Client: My target is a KH domain of human poly(rC)-binding protein 2. The antibody Fv sits on a mostly helical surface, with some strand and loop residues alongside.

Target: TTSHELTIPNDLIGCIIGRQGAKINEIRQMSGAQIKIANPVEGSTDRQVTITGSAASISLAQYLI

Starting Fv: VH: EVQLVQSGAEVKKPGASVKVSCKASGYTFTNYAIHWVRQAPGQGLEWIGYIFPKVSFTTYRRKFQGRVTMTADTSTSTVYMELSSLRSEDTAVYYCAREERRIASKWLDYWGQGTLVTVSS VL: DVQVTQSPSSLSASVGDRVTITCRSSQSLDYSDGNNPLSWYLHKPGKAPQLLIYEASNRASGVPDRFSGSGSGTDFTLTISSLQPEDFATYYCQQADSPSSTFGQGTKVEIK

Modelled complex:
């Protein structure tokens, strides 16, 4: 397994998480990847998102996001 | 530039299968999903599903699950949609379309010319 | 699945008229940041559909500025400010919020 990091604007992170986390959970299930969204950092306009898994799982998770 | 060129019209009998091709050019084939959409006579556009060629990931509308199969051949930059157990209501023009996307949004920016599939006895 | 419904199903208009078509989704397409994954397409018989508007309000490349999109949440509108002869076609909205995509049933714009 490997990890890939993304930087996503704070104003789009809600779209990726979805209502009650439904969207991000679906992405986790469909891709088979672990997806971690870092806590907000004061002064930053972005959130770190780490995707961990096989190369195929990471590619699919990135696409779904 | 970006082009999606589909295979020619097909005439089939009920119960048969049809396989429609969509050859892509002008962009990095594996980076974009290809959607399939159909329009039956007198009806609106109906989404069938998509394939993401990089990892051969597919998603199909529930109504087509079990009857549709989408595949991709990266060596020829071509996607295929096969629909089995055909009935007369499957008569339609079938389109492939490329998905353009941003984080958390997507749309269909380039479309193939359409393939008429006629199912009649 | 998220469903979208267009209104009206058809309309008759003259060249130069202002035309408004609405699209309503069964669930809000807004999230906390206001992203609206809804697009509009034009479709003429014998031709492939053509993208007009993406993300609710952005015109696609080459689309005349008489076409505009607006709306958020559940209600979206496509407006043609001054209808031209080439604009007589069927228009579709599409939501892309979930893995499955759905189109509206279409709005046919006909010559009066």
């Amino acid at each position: 397994t490997t990890s890939h990091e993304l930087t996503i604007p704070n104003d789009l992170i809600g779209c990726i998480i979805g209502r009650q986390g439904a969207k991000i959970n679906e992405i986790r299930q469909m891709s088979g990847a672990q997806i971690k969204i870092a806590n907000p950092v004061e002064g930053s306009t972005d959130r770190q998102v780490t995707i961990t898994g096989s190369a195929a799982s990471i590619s699919l998770a990135q696409y779904l996001i | 530039e970006v082009q999606l060129v589909q295979s020619g019209a097909e005439v089939k009998k009920p119960g048969a299968s049809v396989k429609v091709s969509c050859k892509a050019s002008g962009y990095t084939f594996t980076n974009y999903a290809i959607h399939w959409v159909r329009q039956a006579p007198g009806q609106g556009l109906e989404w069938i599903g998509y394939i993401f060629p990089k990892v051969s990931f597919t998603t199909y509308r529930r109504k087509f699950q079990g009857r549709v199969t989408m595949t991709a051949d990266t060596s020829t930059s071509t996607v295929y949609m096969e629909l089995s157990s055909l009935r007369s209501e499957d008569t339609a023009v079938y389109y492939c379309a490329r998905e353009e996307r941003r984080i958390a949004s997507k749309w269909l920016d380039y479309w193939g010319q359409g393939t008429l599939v006629t199912v009649s006895s | 699945d998220v469903q979208v419904t267009q209104s009206p199903s058809s309309l008759s208009a003259s060249v130069g008229d202002r035309v408004t078509i609405t699209c309503r989704s069964s669930q809000s397409l807004d999230y906390s940041d206001g992203n609206n994954p809804l697009s509009w397409y034009l479709h003429k018989p014998g031709k492939a559909p053509q993208l007009l508007i993406y993300e609710a309000s952005n015109r696609a490349s080459g689309v005349p500025d008489r076409f505009s999109g607006s709306g958020s949440g559940t209600d979206f509108t496509l407006t043609i400010s001054s209808l031209q002869p080439e604009d007589f076609a069927t228009y579709y909205c599409q939501q892309a919020d979930s893995p499955s995509s759905t189109f509206g049933q279409g709005t046919k714009v006909e010559i009066k």

Consultant: All structures and binding effects here are computed predictions, not laboratory measurements. Numbering is sequential along each chain. Binder residues carry VH or VL, and unprefixed residues are the target's.

At the start, VH A33, VH Y50, VH F52, VH E99 and VH R101 surround Y63. VH I103 rests against I8, L12 and I16, while VL D97 forms a salt bridge with K23.

Client: What does VH F52L do?

Consultant: It is predicted to bind slightly worse, so the start remains the reference, meaning the best design so far. The CDR-H2 phenylalanine lies against Y63. The leucine variant cannot be placed reliably, so a lost aromatic contact is only a plausible explanation.

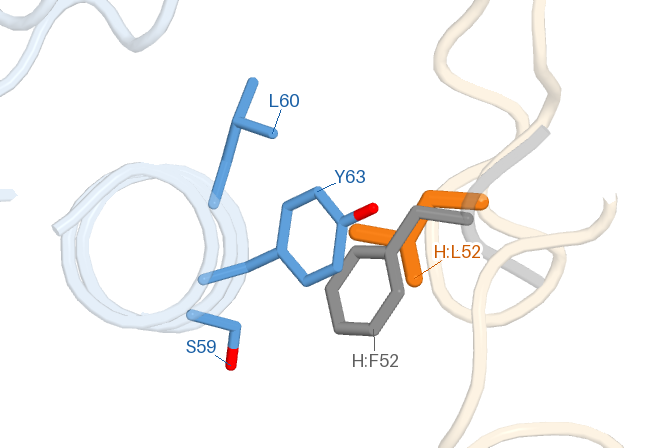
VH F52L near S59, L60 and Y63, with the old side chain gray, the new one orange and target residues blue. In every panel, a dashed line is a polar contact in that particular model; the text counts only contacts that most of the models share.

Client: And VL P37A?

Consultant: This replacement is predicted to be slightly beneficial and enters the reference. Neither residue at this CDR-L1 position keeps contact with the target, and VL N35 stops packing against C15. The contacts don't explain the gain.

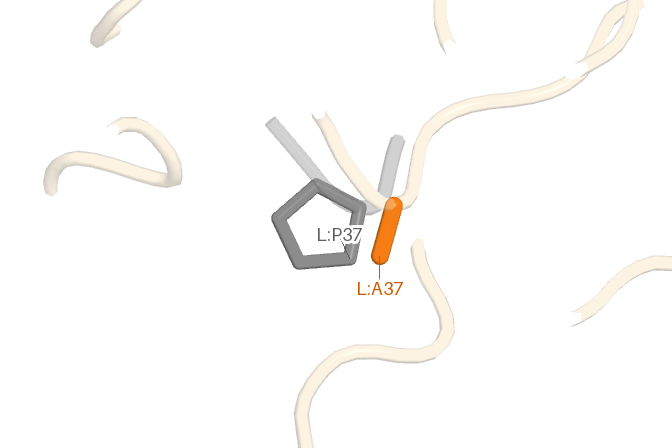
VL P37A, with no target residue near enough to draw.

Client: How about VH R101V?

Consultant: It is predicted to destabilize the complex greatly and is dropped. The CDR-H3 arginine packs against Y63 and hydrogen-bonds to the backbone of Y63 and I65. Valine's short side chain cannot donate hydrogen bonds, which may contribute, but the variant's position on the target is uncertain.

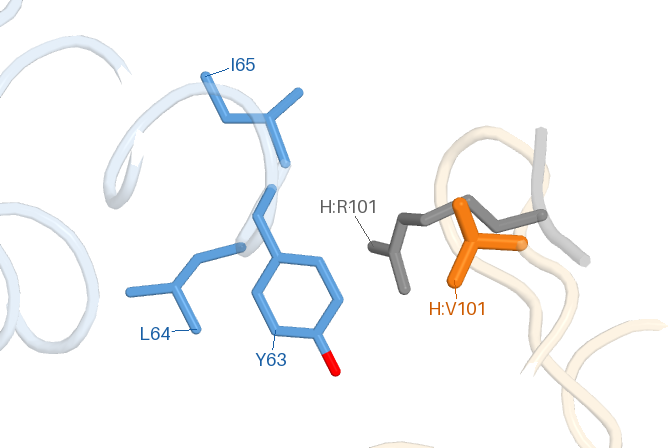
VH R101V beside Y63, L64 and I65.

Client: What happens with VH K106R?

Consultant: The variant is predicted to bind better and becomes the reference. Lysine at this CDR-H3 position has no lasting target contact, whereas arginine hydrogen-bonds to the backbone of Y63 and L64. Its broad guanidinium group probably reaches those carbonyls more readily.

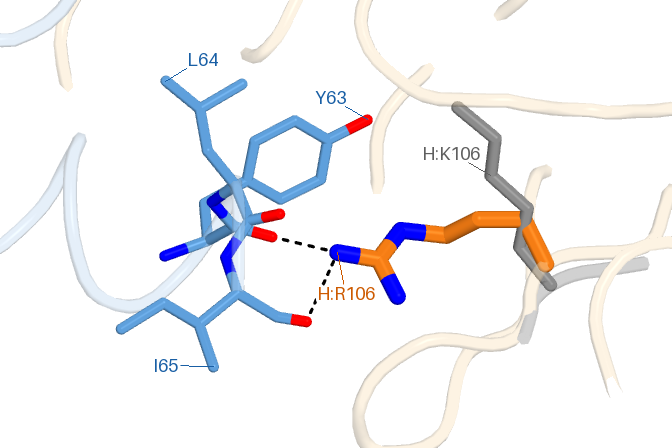
VH K106R beside Y63, L64 and I65.

Client: What about VL P99L, in CDR-L3?

Consultant: It is predicted to be neutral, so the reference stands. Proline touches M30, and leucine touches both M30 and K23. Among other shifts, VL S98 gains a hydrogen bond to the L64 backbone while VH R106 loses its own, so gains and losses may cancel.

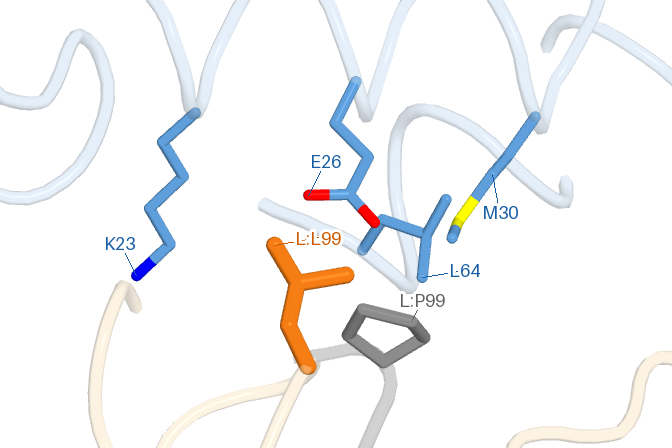
VL P99L among K23, E26, M30 and L64.

Client: And next door, VL S98D?

Consultant: That is a poorer predicted binder and is not kept. Both side chains only graze E26 and L64. VH R101 gains hydrogen bonds to Y63, but VH R106 loses its bond there, VH A104 loses its backbone bond with I65, and VH F57 leaves M30. A negative charge near E26 may unsettle the fit.

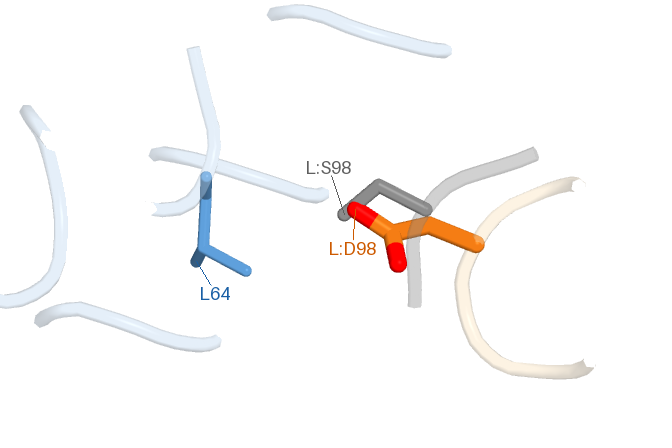
VL S98D near L64.

Client: Suppose VH A33M, VH Y50V, VL N35V and VL S98F come together?

Consultant: The combination is predicted to be deleterious, and none of it carries forward. VL F98 nestles against E26, I27, M30 and L64, far more contact than serine makes. VH M33 keeps the Y63 packing and adds a hydrogen bond through its backbone, while VL position 35 stays peripheral. However, VH V50 lacks tyrosine's contact with Y63, VH I103 leaves I8, and the bond between VH A104 and I65 disappears. These losses may outweigh the new packing, but no single replacement can be blamed.

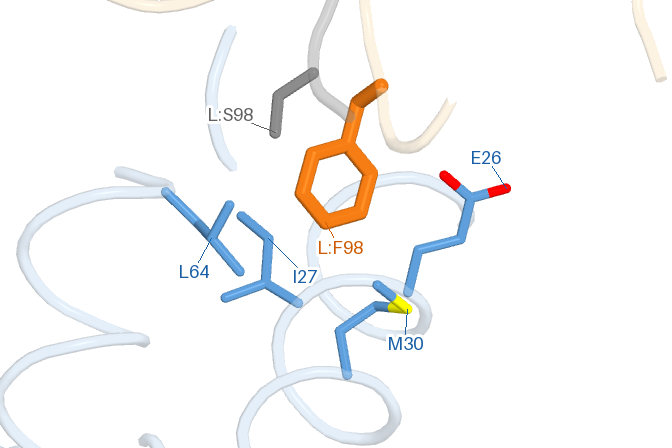
VL S98F among E26, I27, M30 and L64.

Client: What does VH R101Y give?

Consultant: A far poorer predicted binder, leaving the reference unchanged. In this reference the arginine simply packs against Y63. Tyrosine could do that in principle, but the variant has no dependable modelled placement, so contacts cannot explain the drop.

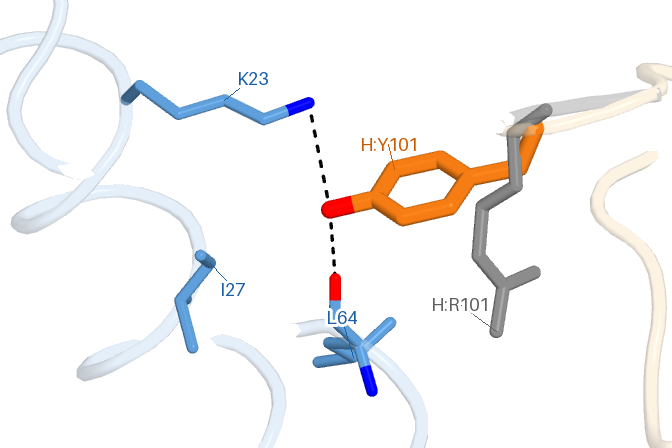
VH R101Y with K23, I27 and L64, the old binder overlaid on the new pose.

Client: And VH R101F?

Consultant: It too is predicted to bind far worse and is discarded. The placement is again too uncertain to say what replaces arginine's contact with Y63. Charge or flexible reach may matter here, and a phenyl ring offers neither.

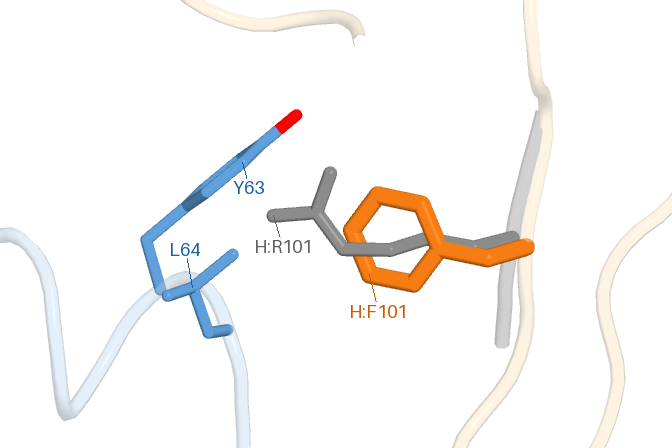
VH R101F with Y63 and L64, the old binder overlaid on the new pose.

Client: How does VL P99T fare?

Consultant: It is predicted to bind about equally well, so proline stays. Threonine retains the M30 contact and adds packing and a hydrogen bond with E26, while VL S98 bonds to K23 and the L64 backbone. These polar contacts may only repay the cost of displacing water.

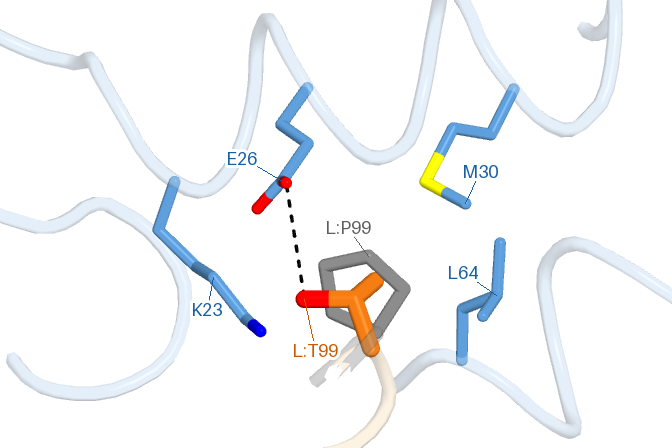
VL P99T among K23, E26, M30 and L64.

Client: What about combining VL L29H, VL D30L, VL A37L and VL P99L?

Consultant: Together they are predicted to stabilize the complex, and all four enter the reference. In CDR-L1, VL positions 29 and 37 have no persistent target contact before or after, and VL L30 only brushes R19. VL L99 extends proline's M30 contact to E26 and L64, and VL S98 now packs against L64 and hydrogen-bonds to its backbone. A closer fit around L64 may help, but VL P99L alone is predicted to be neutral, so the credit belongs to the group.

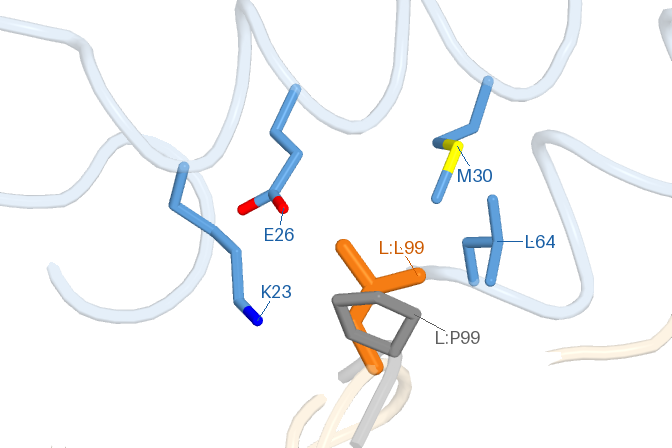
VL P99L in the combined variant, with K23, E26, M30 and L64.

Client: What does VH R101F do on this reference?

Consultant: It is predicted to be strongly deleterious, so arginine stays. Phenylalanine packs against Y63, as arginine does. Elsewhere, CDR-L1 gains contacts with D11 and C15, while VL Y31 leaves G18 and VL L99 leaves M30. Touching Y63 is apparently not all that arginine contributes.

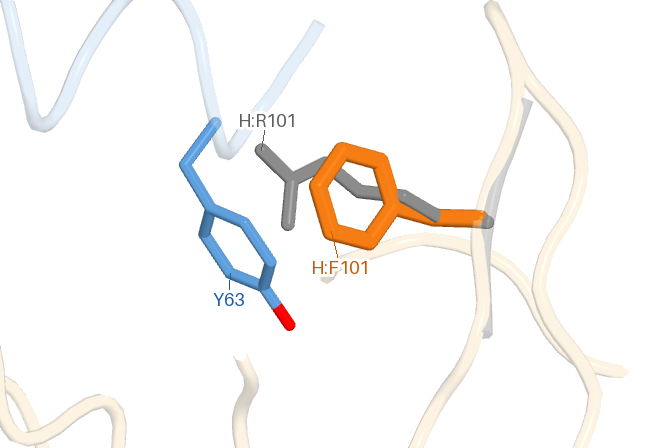
VH R101F beside Y63.

Client: And VL S28Y?

Consultant: The replacement is predicted to be neutral and is not adopted. Serine's backbone hydrogen-bonds to R19, whereas tyrosine makes no stable contact. Packing also shifts: VH I103 leaves L12, for example, and VL N36 takes it up. The R19 bond seems dispensable, or else is compensated.

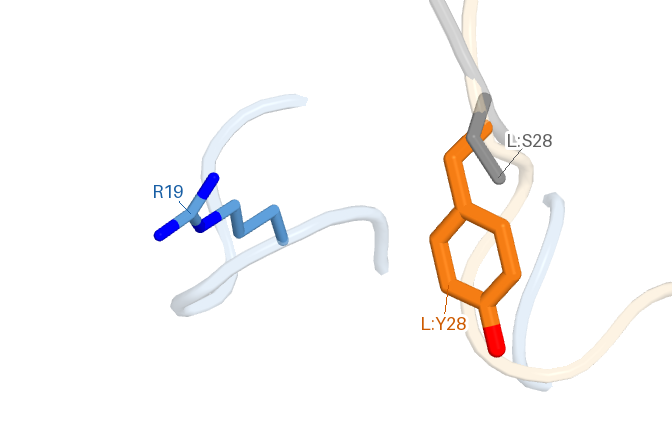
VL S28Y near R19.

Client: What about VL L99I?

Consultant: The variant is predicted to bind worse, so leucine remains. Isoleucine keeps E26 and M30 but trades L64 for K23. Its shape may fit less well, though the contacts alone don't establish why.

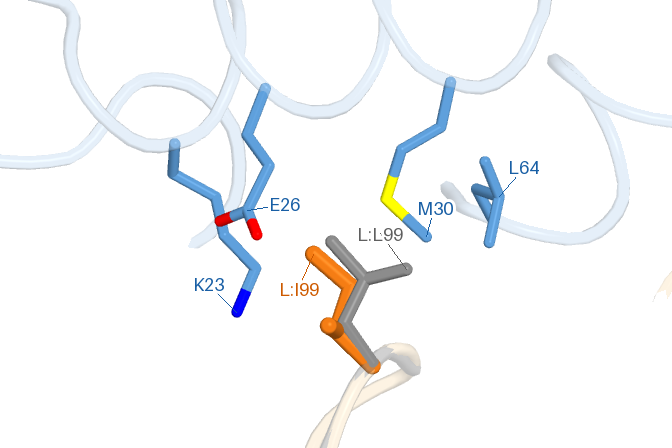
VL L99I among K23, E26, M30 and L64.

Client: And VL L99S?

Consultant: Predicted binding is about the same, and the reference holds. Serine keeps M30, gives up L64 and hydrogen-bonds to E26 instead of packing against it. Touching L64 from here is therefore not essential, perhaps because the polar bond compensates.

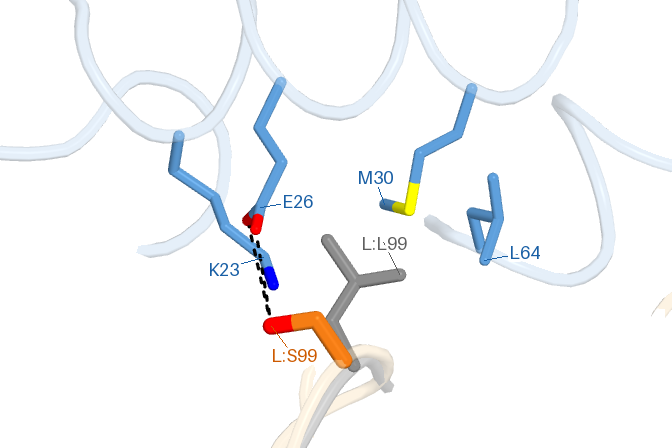
VL L99S among K23, E26, M30 and L64.

Client: Which design is best overall?

Consultant: The one carrying VH K106R, VL L29H, VL D30L, VL P37L (by way of alanine) and VL P99L. It is a far better predicted binder than the start, with moderate confidence in its modelled interface.

Final Fv: VH: EVQLVQSGAEVKKPGASVKVSCKASGYTFTNYAIHWVRQAPGQGLEWIGYIFPKVSFTTYRRKFQGRVTMTADTSTSTVYMELSSLRSEDTAVYYCAREERRIASRWLDYWGQGTLVTVSS VL: DVQVTQSPSSLSASVGDRVTITCRSSQSHLYSDGNNLLSWYLHKPGKAPQLLIYEASNRASGVPDRFSGSGSGTDFTLTISSLQPEDFATYYCQQADSLSSTFGQGTKVEIK

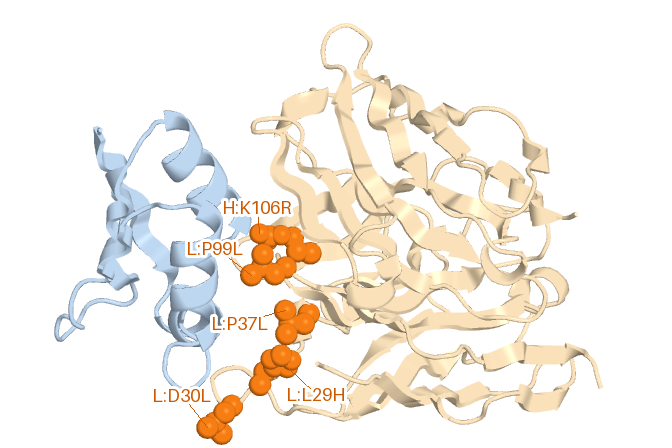
The final complex, with the target pale blue, the binder pale orange and side chains that differ from the start as orange spheres.

Client: So what does this target want from a binder?

Consultant: The predictions favor enclosing Y63 with VH A33, aromatic VH Y50 and VH F52, hydrogen-bonding VH E99, and especially arginine at VH 101. They also favor hydrogen bonds along the target's Y63 to I65 backbone, from arginine at VH 106, serine at VL 98 and the backbone of VH A104.

Around that core, the best model has hydrophobic VH I103 against I8, L12 and I16, VH V55 and VH F57 over L60, and acidic VL D97 opposite K23, although no variant tests those positions. VL 99, beside M30 and E26, accepts leucine or a small hydroxyl-bearing residue.

The predictions argue against valine or the tested aromatics at VH 101, aspartate at VL 98, isoleucine at VL 99 and, mildly, leucine at VH 52. They also caution against adding packing elsewhere at the expense of contacts with Y63 and the nearby backbone.